The site to be bound on this DUF2849 domain-containing protein from Alphaproteobacteria poses a mixed chemical problem. Hydrophobic side chains sit beside arginines on a helix, bordered by strands and loops. A binder has to cover the greasy surface while compensating any polar groups it takes out of water.

Target sequence: MKVITANRLLDGDVVWLGENDVWVERVTLARTFDGKDDVAEGLSIGAAAEKDQKVVGVYEMDVTIEDGIIVPVRLRERIRAKGPTTHPQFGKQAQAVSA

The starting design, a minibinder of 94 residues: QLSPEADLVIRRLRKKFKLYGIPKGFQRAMIKNAREFMAQGMADYFLEKLAKLPPAPKTARERIRAQNAILDIFSDKAAAKGQKEAIERRRAAQ

Here is the predicted structure of the unmutated complex.
Amino acid sequence: MKVITANRLLDGDVVWLGENDVWVERVTLARTFDGKDDVAEGLSIGAAAEKDQKVVGVYEMDVTIEDGIIVPVRLRERIRAKGPTTHPQFGKQAQAVSA
Amino acid sequence: QLSPEADLVIRRLRKKFKLYGIPKGFQRAMIKNAREFMAQGMADYFLEKLAKLPPAPKTARERIRAQNAILDIFSDKAAAKGQKEAIERRRAAQ
Repeated sequence: MKVITANRLLDGDVVWLGENDVWVERVTLARTFDGKDDVAEGLSIGAAAEKDQKVVGVYEMDVTIEDGIIVPVRLRERIRAKGPTTHPQFGKQAQAVSA
Repeated sequence: QLSPEADLVIRRLRKKFKLYGIPKGFQRAMIKNAREFMAQGMADYFLEKLAKLPPAPKTARERIRAQNAILDIFSDKAAAKGQKEAIERRRAAQ
């Protein structure tokens, strides 16, 4: 099971591709992609956003579902998901999941 | 009861946090994980990786690249390699 992630170019915040092609600031709000065709669609959406200079460094990352919550598999992604937004007006706080 | 090397690691991490503009949540998570790895004898691994991090970023893209470079110190593959090297150093010192 995968999610798509990038950094927003404007402020450098870590973002994940959510429903309706919206970039979200919490991994728990990310759209999940299952199977190579589904992931390829997500990467295509991300590539379009990167071409439009909305985001940079688009890639897929492994996740699991623990108690109904999306949890990154890799340590670097768990750390990356714990960072607060650089724009507090978006309401992002410390992540709910501890590694 | 951290070693002098572990104290140096923490000081150098904190300098990079300031230099790269690392968010507080990243900082707390990185410090926690770094302390756990250093309790396993991996201070030299961190010192070596920190020395290879890029210079002060001047653009948004450079800052993102620097943030990803410091995150890569905490990759599962890199951490496993560093732990293996720390074990080998202990054997050589005995």

Every structure and binding effect described here is computed rather than measured. Each mutant is made from, and compared with, the best design so far, called the template. Substitutions are always in the binder, and target residues are identified as such.

## Mutant 1: Lys24Glu

Lys24Glu leaves predicted binding about the same. In helix 2, the lysine only grazes target Pro84, and the glutamate finds no lasting partner. Such a peripheral position probably explains why reversing the charge matters so little. The starting design remains the template.

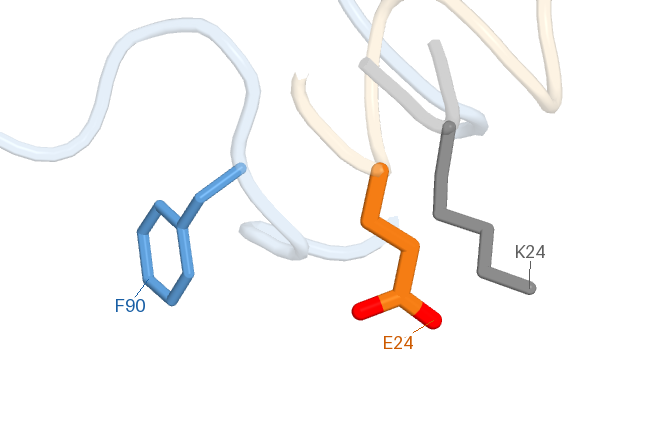
Lys24Glu near target Phe90, with the old side chain in gray, the new one in orange and the target in blue. Dashes in these pictures mark polar contacts in a single prediction; only those that persist from model to model count as bonds in the text.

## Mutant 2: Phe26Gln

Phe26Gln is strongly favored by the calculation. The phenylalanine, in helix 2, lies against target Val14, Arg80 and Gly83. Glutamine rests on target Ile79 and Arg80 and adds a hydrogen bond to the backbone of that arginine. The likely gain comes from satisfying a backbone polar group, which a phenyl ring can only cover. This mutant becomes the template.

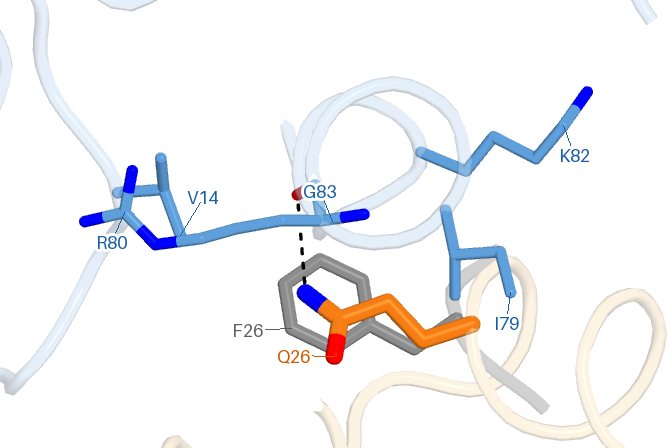
Phe26Gln with target Val14, Ile79, Arg80, Lys82 and Gly83.

## Mutant 3: Leu2Tyr, Gln26Phe

Combining Leu2Tyr with Gln26Phe gives a far poorer predicted binder. Loop position 2 has no stable target contact with either side chain. Phe26 covers target Arg80 and Lys82 through Pro84 but gives up the backbone hydrogen bond, while binder Ala29 loses target Lys82. Given mutant 2, position 26 is the probable cause. Neither substitution is kept.

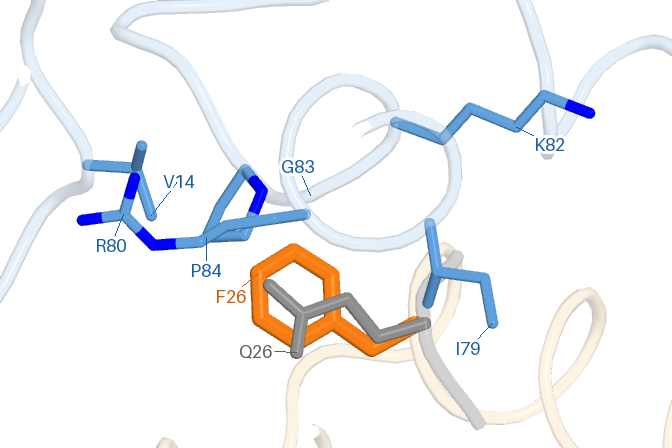
Gln26Phe with target Val14, Ile79, Arg80 and Lys82 through Pro84.

## Mutant 4: Asn33Leu, Leu71Tyr, Asp72Glu

Asn33Leu, Leu71Tyr and Asp72Glu are together heavily disfavored and are dropped. In helix 2, Leu33 keeps target Leu75 and adds Ile79. In helix 4, Tyr71 retains the leucine's neighbors, and Glu72 preserves the salt bridge to target Arg76. Binder Gln26 gains a hydrogen bond to the backbone of target Lys82, but binder Ala29 and Arg61 lose target Ile79 and Leu9, respectively. Larger side chains may disturb the fit, though no single one can be blamed.

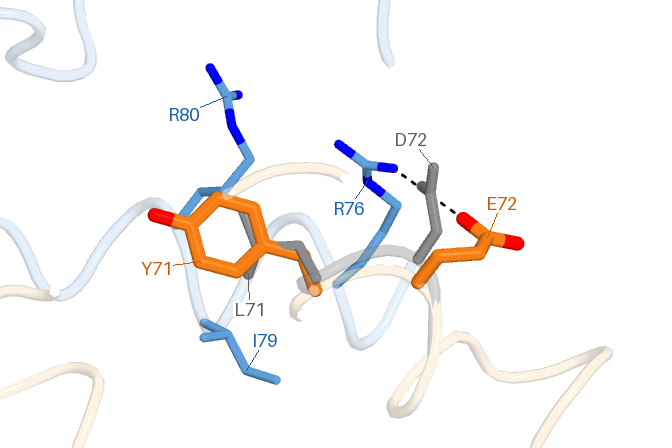
Leu71Tyr and Asp72Glu with target Arg76, Ile79 and Arg80.

## Mutant 5: Leu13Phe, Asp44Pro

With Leu13Phe and Asp44Pro, the design is a better predicted binder. Neither position, in helices 1 and 3 respectively, engages the target before or after, so contacts do not explain the gain. An effect on the binder's own fold is possible. Both substitutions enter the template.

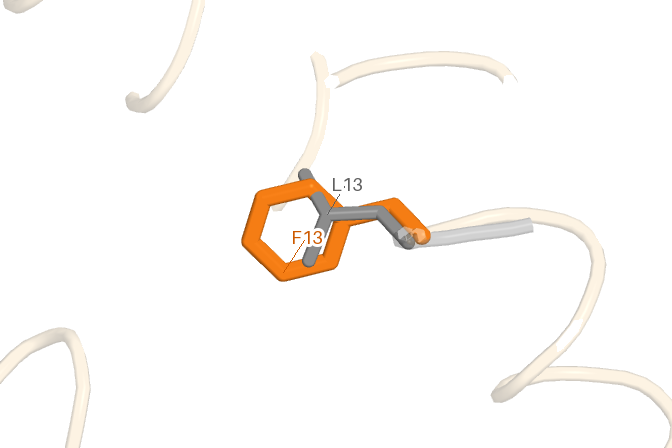
Leu13Phe, with no target residue near enough to draw.

## Mutant 6: Asp72Ala, Asp76Glu

Asp72Ala with Asp76Glu is strongly disfavored by the calculation. In the template, Asp72 in helix 4 pairs with target Arg76, and Asp76 in helix 5 with target Arg74. The mutant cannot be placed reliably on the target. Alanine removes one charge and glutamate lengthens the reach of the other, so either could upset these salt bridges. Both aspartates stay.

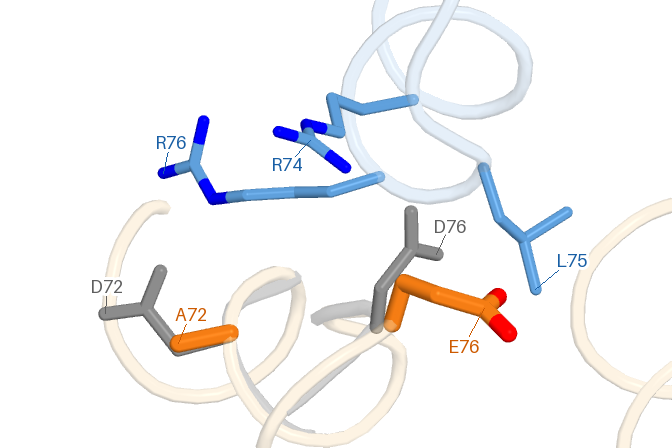
Asp72Ala and Asp76Glu overlaid on the template's pose, with target Arg74, Leu75 and Arg76.

## Mutant 7: Gln26Phe

Gln26Phe alone makes a much poorer predicted binder. The ring meets target Val14, Arg80 and Pro84 but cannot supply the hydrogen bond to the Arg80 backbone. Binder Pro23 also loses target Gly83, and binder Asn68 loses its hydrogen bond to target Asn7. This supports the inference that position 26 benefits from a polar tip, and the template keeps glutamine.

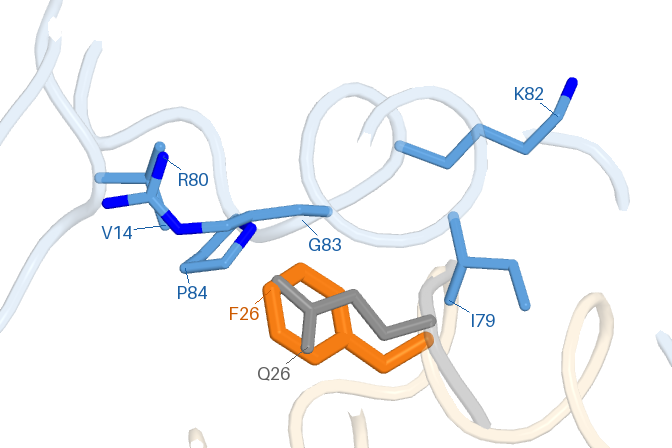
Gln26Phe beside target Val14, Ile79, Arg80 and Pro84.

## Mutant 8: Ile64Thr

Ile64Thr is sharply disfavored by the calculation. From helix 4, the isoleucine nestles among target Asn7, Leu9, Gly12 and Val56; with threonine, no dependable binding arrangement emerges. Both residues branch at the beta carbon, but threonine is smaller and more polar, suggesting that this patch needs a close hydrophobic fit. Isoleucine is retained.

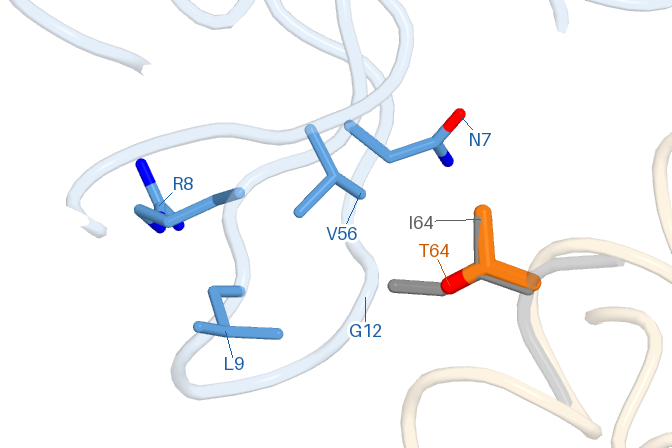
Ile64Thr overlaid on the template's pose, with target Asn7, Arg8, Leu9, Gly12 and Val56.

## Mutant 9: Arg11Ser, Pro55Lys, Ser75Tyr

Arg11Ser, Pro55Lys and Ser75Tyr yield a far poorer predicted binder, which is set aside. Arg11 in helix 1 and Pro55 in a loop have no persistent target contact, while loop residue Ser75 just brushes target Arg76. The mutant's placement is uncertain. Tyrosine might crowd the interface, or losing proline might loosen the binder, but the contacts cannot settle this.

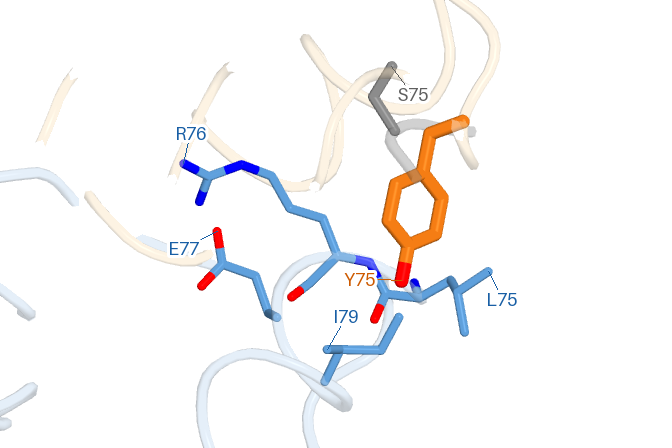
Ser75Tyr overlaid on the template's pose, with target Leu75, Arg76, Glu77 and Ile79.

## Mutant 10: Gln40Glu, Phe74Tyr

Gln40Glu with Phe74Tyr makes essentially no difference to predicted binding. Position 40 in helix 2 stays off the interface. In helix 4, Tyr74 covers target Leu75 and Ile79 as phenylalanine does, so the added hydroxyl appears tolerated. Binder Asn68 gains a backbone hydrogen bond with target Arg76, without evident net benefit. The template is unchanged.

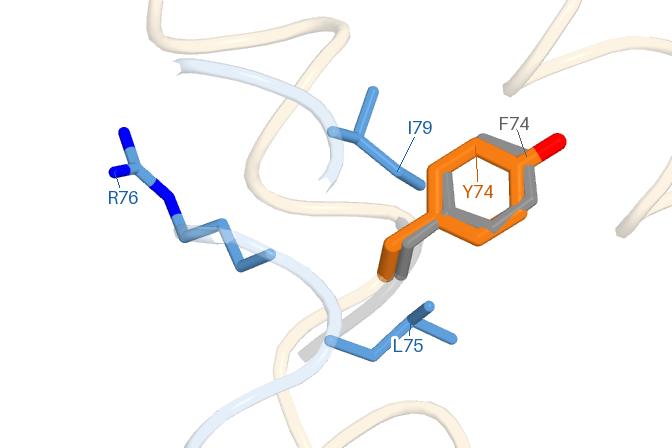
Phe74Tyr with target Leu75, Arg76 and Ile79.

## Mutant 11: Pro23Trp, Asn33Ile, Leu71Gln

The combination of Pro23Trp, Asn33Ile and Leu71Gln is strongly disfavored. Loop residue Trp23 keeps target Gly83 but trades Pro84 for His87 and Pro88, and Ile33 adds target Ile79. Meanwhile, binder Gln71 and Ala29 both lose target Ile79, and binder Gln26 no longer lies against target Arg80. The new contacts apparently fail to repay the disturbed central packing, and none of the substitutions is kept.

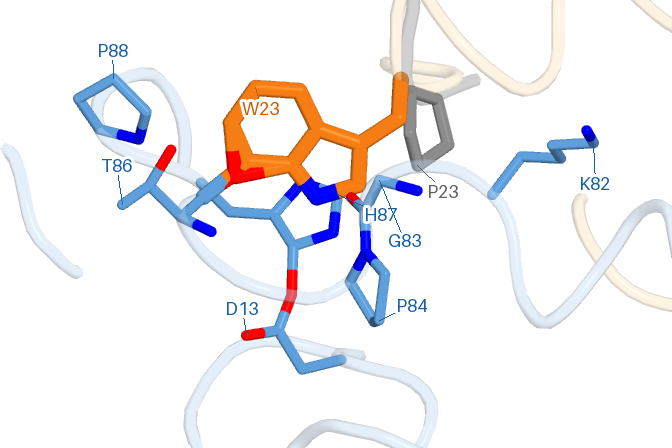
Pro23Trp with target residues including Gly83, Pro84, His87 and Pro88.

## Mutant 12: Lys32Arg

Lys32Arg is neither favored nor disfavored by the calculation. The lysine in helix 2 has no regular target partner, and arginine merely skims target Ala99. Keeping the same charge at the interface's edge plausibly changes little. The template stands.

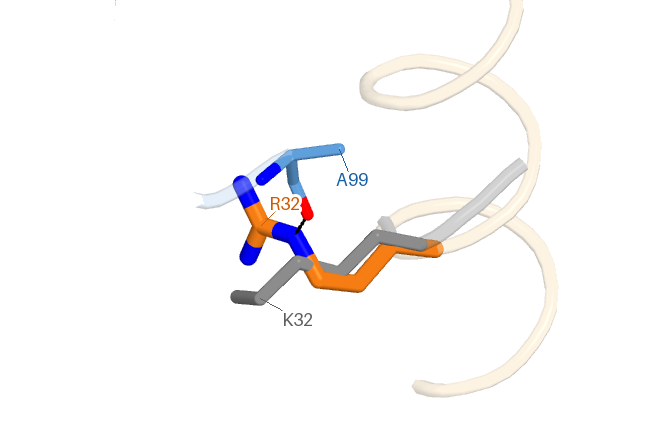
Lys32Arg with target Ala99.

## Mutant 13: Pro23Glu, Phe37Trp, Leu71Phe

Pro23Glu, Phe37Trp and Leu71Phe produce a poorer predicted binder. Glu23 keeps target Gly83, loses Pro84 and brings its negative charge near target Asp13. Trp37 in helix 2 still meets target Leu75, and Phe71 keeps the leucine's partners, but binder Gln26 loses its packing against target Arg80. Charge repulsion and added bulk may both contribute. The mutant is not carried forward.

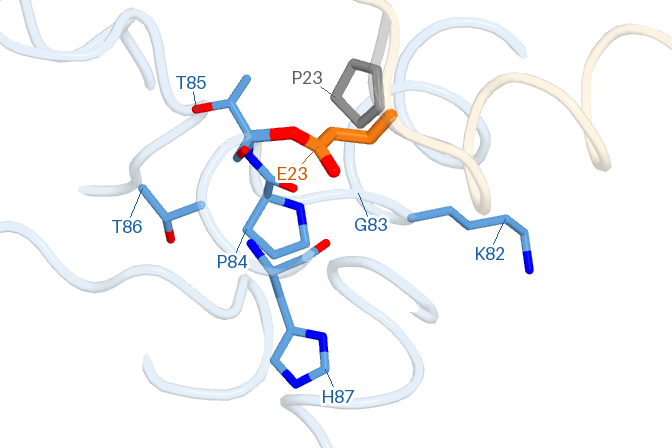
Pro23Glu with target Lys82 through His87.

## Mutant 14: Gly25Ser, Leu71Lys

Gly25Ser with Leu71Lys is heavily disfavored and is discarded. In the template, Gly25 in helix 2 lightly touches target Lys82 and Gly83, and Leu71 sits against target Arg76, Ile79 and Arg80. The mutant has no well-defined position on the target. A positive charge beside two arginines is a plausible cause, although serine could also contribute.

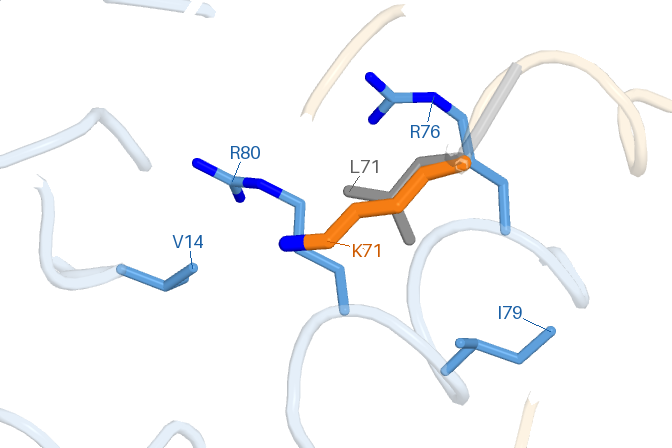
Leu71Lys overlaid on the template's pose, with target Val14, Arg76, Ile79 and Arg80.

## Mutant 15: Arg63Tyr, Phe74Val, Asp76Gly

Introducing Arg63Tyr, Phe74Val and Asp76Gly gives a much poorer predicted binder, with no trustworthy model of the complex. Arg63 in helix 4 only glances off target Asp11 and Gly12. Valine shrinks the side chain covering target Leu75 and Ile79, while glycine removes the partner of target Arg74 and may weaken helix 5. These effects cannot be separated, and the template is retained.

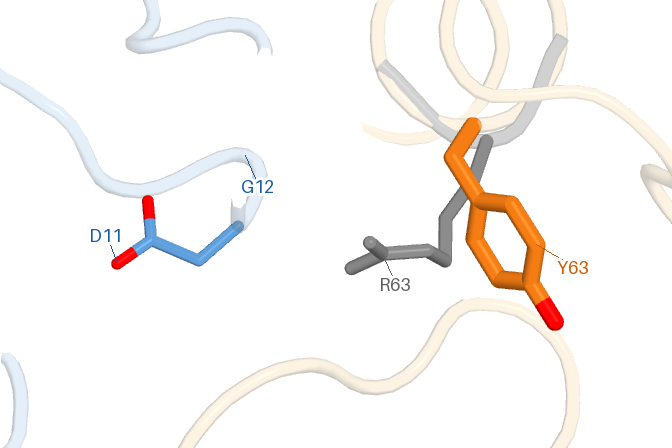
Arg63Tyr overlaid on the template's pose, with target Asp11 and Gly12.

## Mutant 16: Lys24Phe, Gln26Leu, Ile64His

Lys24Phe, Gln26Leu and Ile64His are strongly disfavored as a set. Position 24 remains without a partner. Leu26 keeps target Ile79 and Arg80 but lacks the backbone hydrogen bond. His64 hydrogen-bonds to target Asn7 and meets Val56 and Gly57, leaving Leu9 and Gly12. The binder shifts: its Asn33 gains target Ile79, but its Ala29 and Met30 lose that residue, and its Pro23 loses target Gly83. Positions 26 and 64 are both plausible causes. Nothing is carried forward.

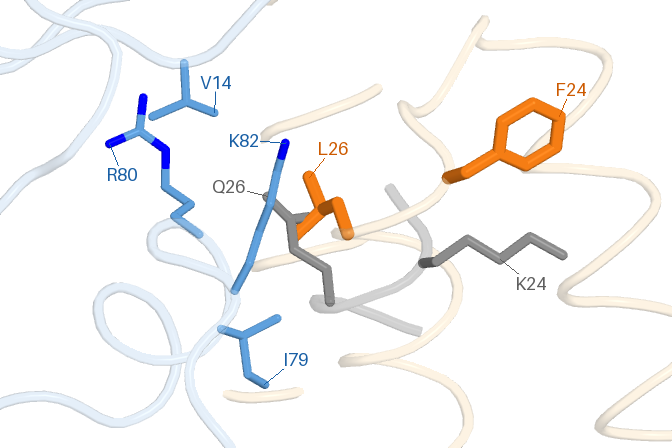
Gln26Leu and Lys24Phe with target Val14, Ile79, Arg80 and Lys82.

## Mutant 17: Asp7Arg, Lys32Arg, Ala79Leu

Asp7Arg, Lys32Arg and Ala79Leu are together favored by the calculation. Positions 7 in helix 1 and 32 in helix 2 form no lasting target contact before or after, while Leu79 in helix 5 just reaches target Leu75. Lys32Arg alone is neutral, which points to the other two substitutions or to the combination, but the contacts explain little. All three join the template.

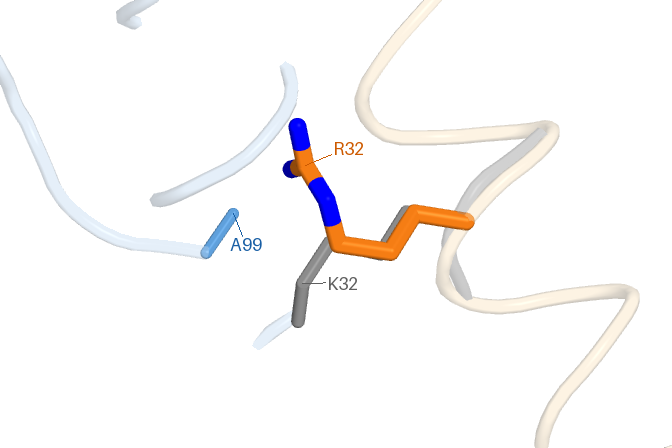
Lys32Arg in this mutant, shown with target Ala99.

## The resulting design

Mutant 17 is the best design overall and a far better predicted binder than the start. It carries Asp7Arg, Leu13Phe, Phe26Gln, Lys32Arg, Asp44Pro and Ala79Leu, and its interface is modelled with confidence.

Final sequence: QLSPEARLVIRRFRKKFKLYGIPKGQQRAMIRNAREFMAQGMAPYFLEKLAKLPPAPKTARERIRAQNAILDIFSDKALAKGQKEAIERRRAAQ

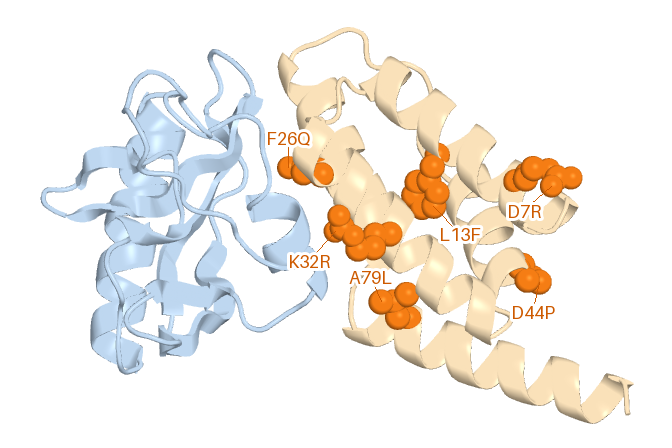
The final complex, with the target in pale blue, the binder in pale orange and side chains that differ from the start as orange spheres.

## What the predictions favor

The clearest preferences, each tested by a single substitution, are at binder positions 26 and 64. The predictions favor glutamine at 26, hydrogen-bonded to the backbone of target Arg80, and hydrophobic isoleucine at 64, against target Asn7, Gly12 and Val56.

Other preferences rest on combined substitutions and modelled contacts. Binder Ala29, Met30, Asn33, Phe37, Leu71 and Phe74 form a mostly nonpolar cover over target Leu75 and Ile79, with tyrosine tolerated at 74. Around it, binder Asp72 and Asp76 pair with target Arg76 and Arg74, binder Asn68 hydrogen-bonds to target Asn7 and Arg76, and binder Pro23 fits against target Gly83 and Pro84.

The predictions argue against a hydrophobic side chain at binder position 26 or a polar one at 64. More tentatively, they disfavor polar, charged or aromatic replacements for Leu71, bulk or negative charge at 23, a small residue at 74, and removal of either acid facing the target's arginines.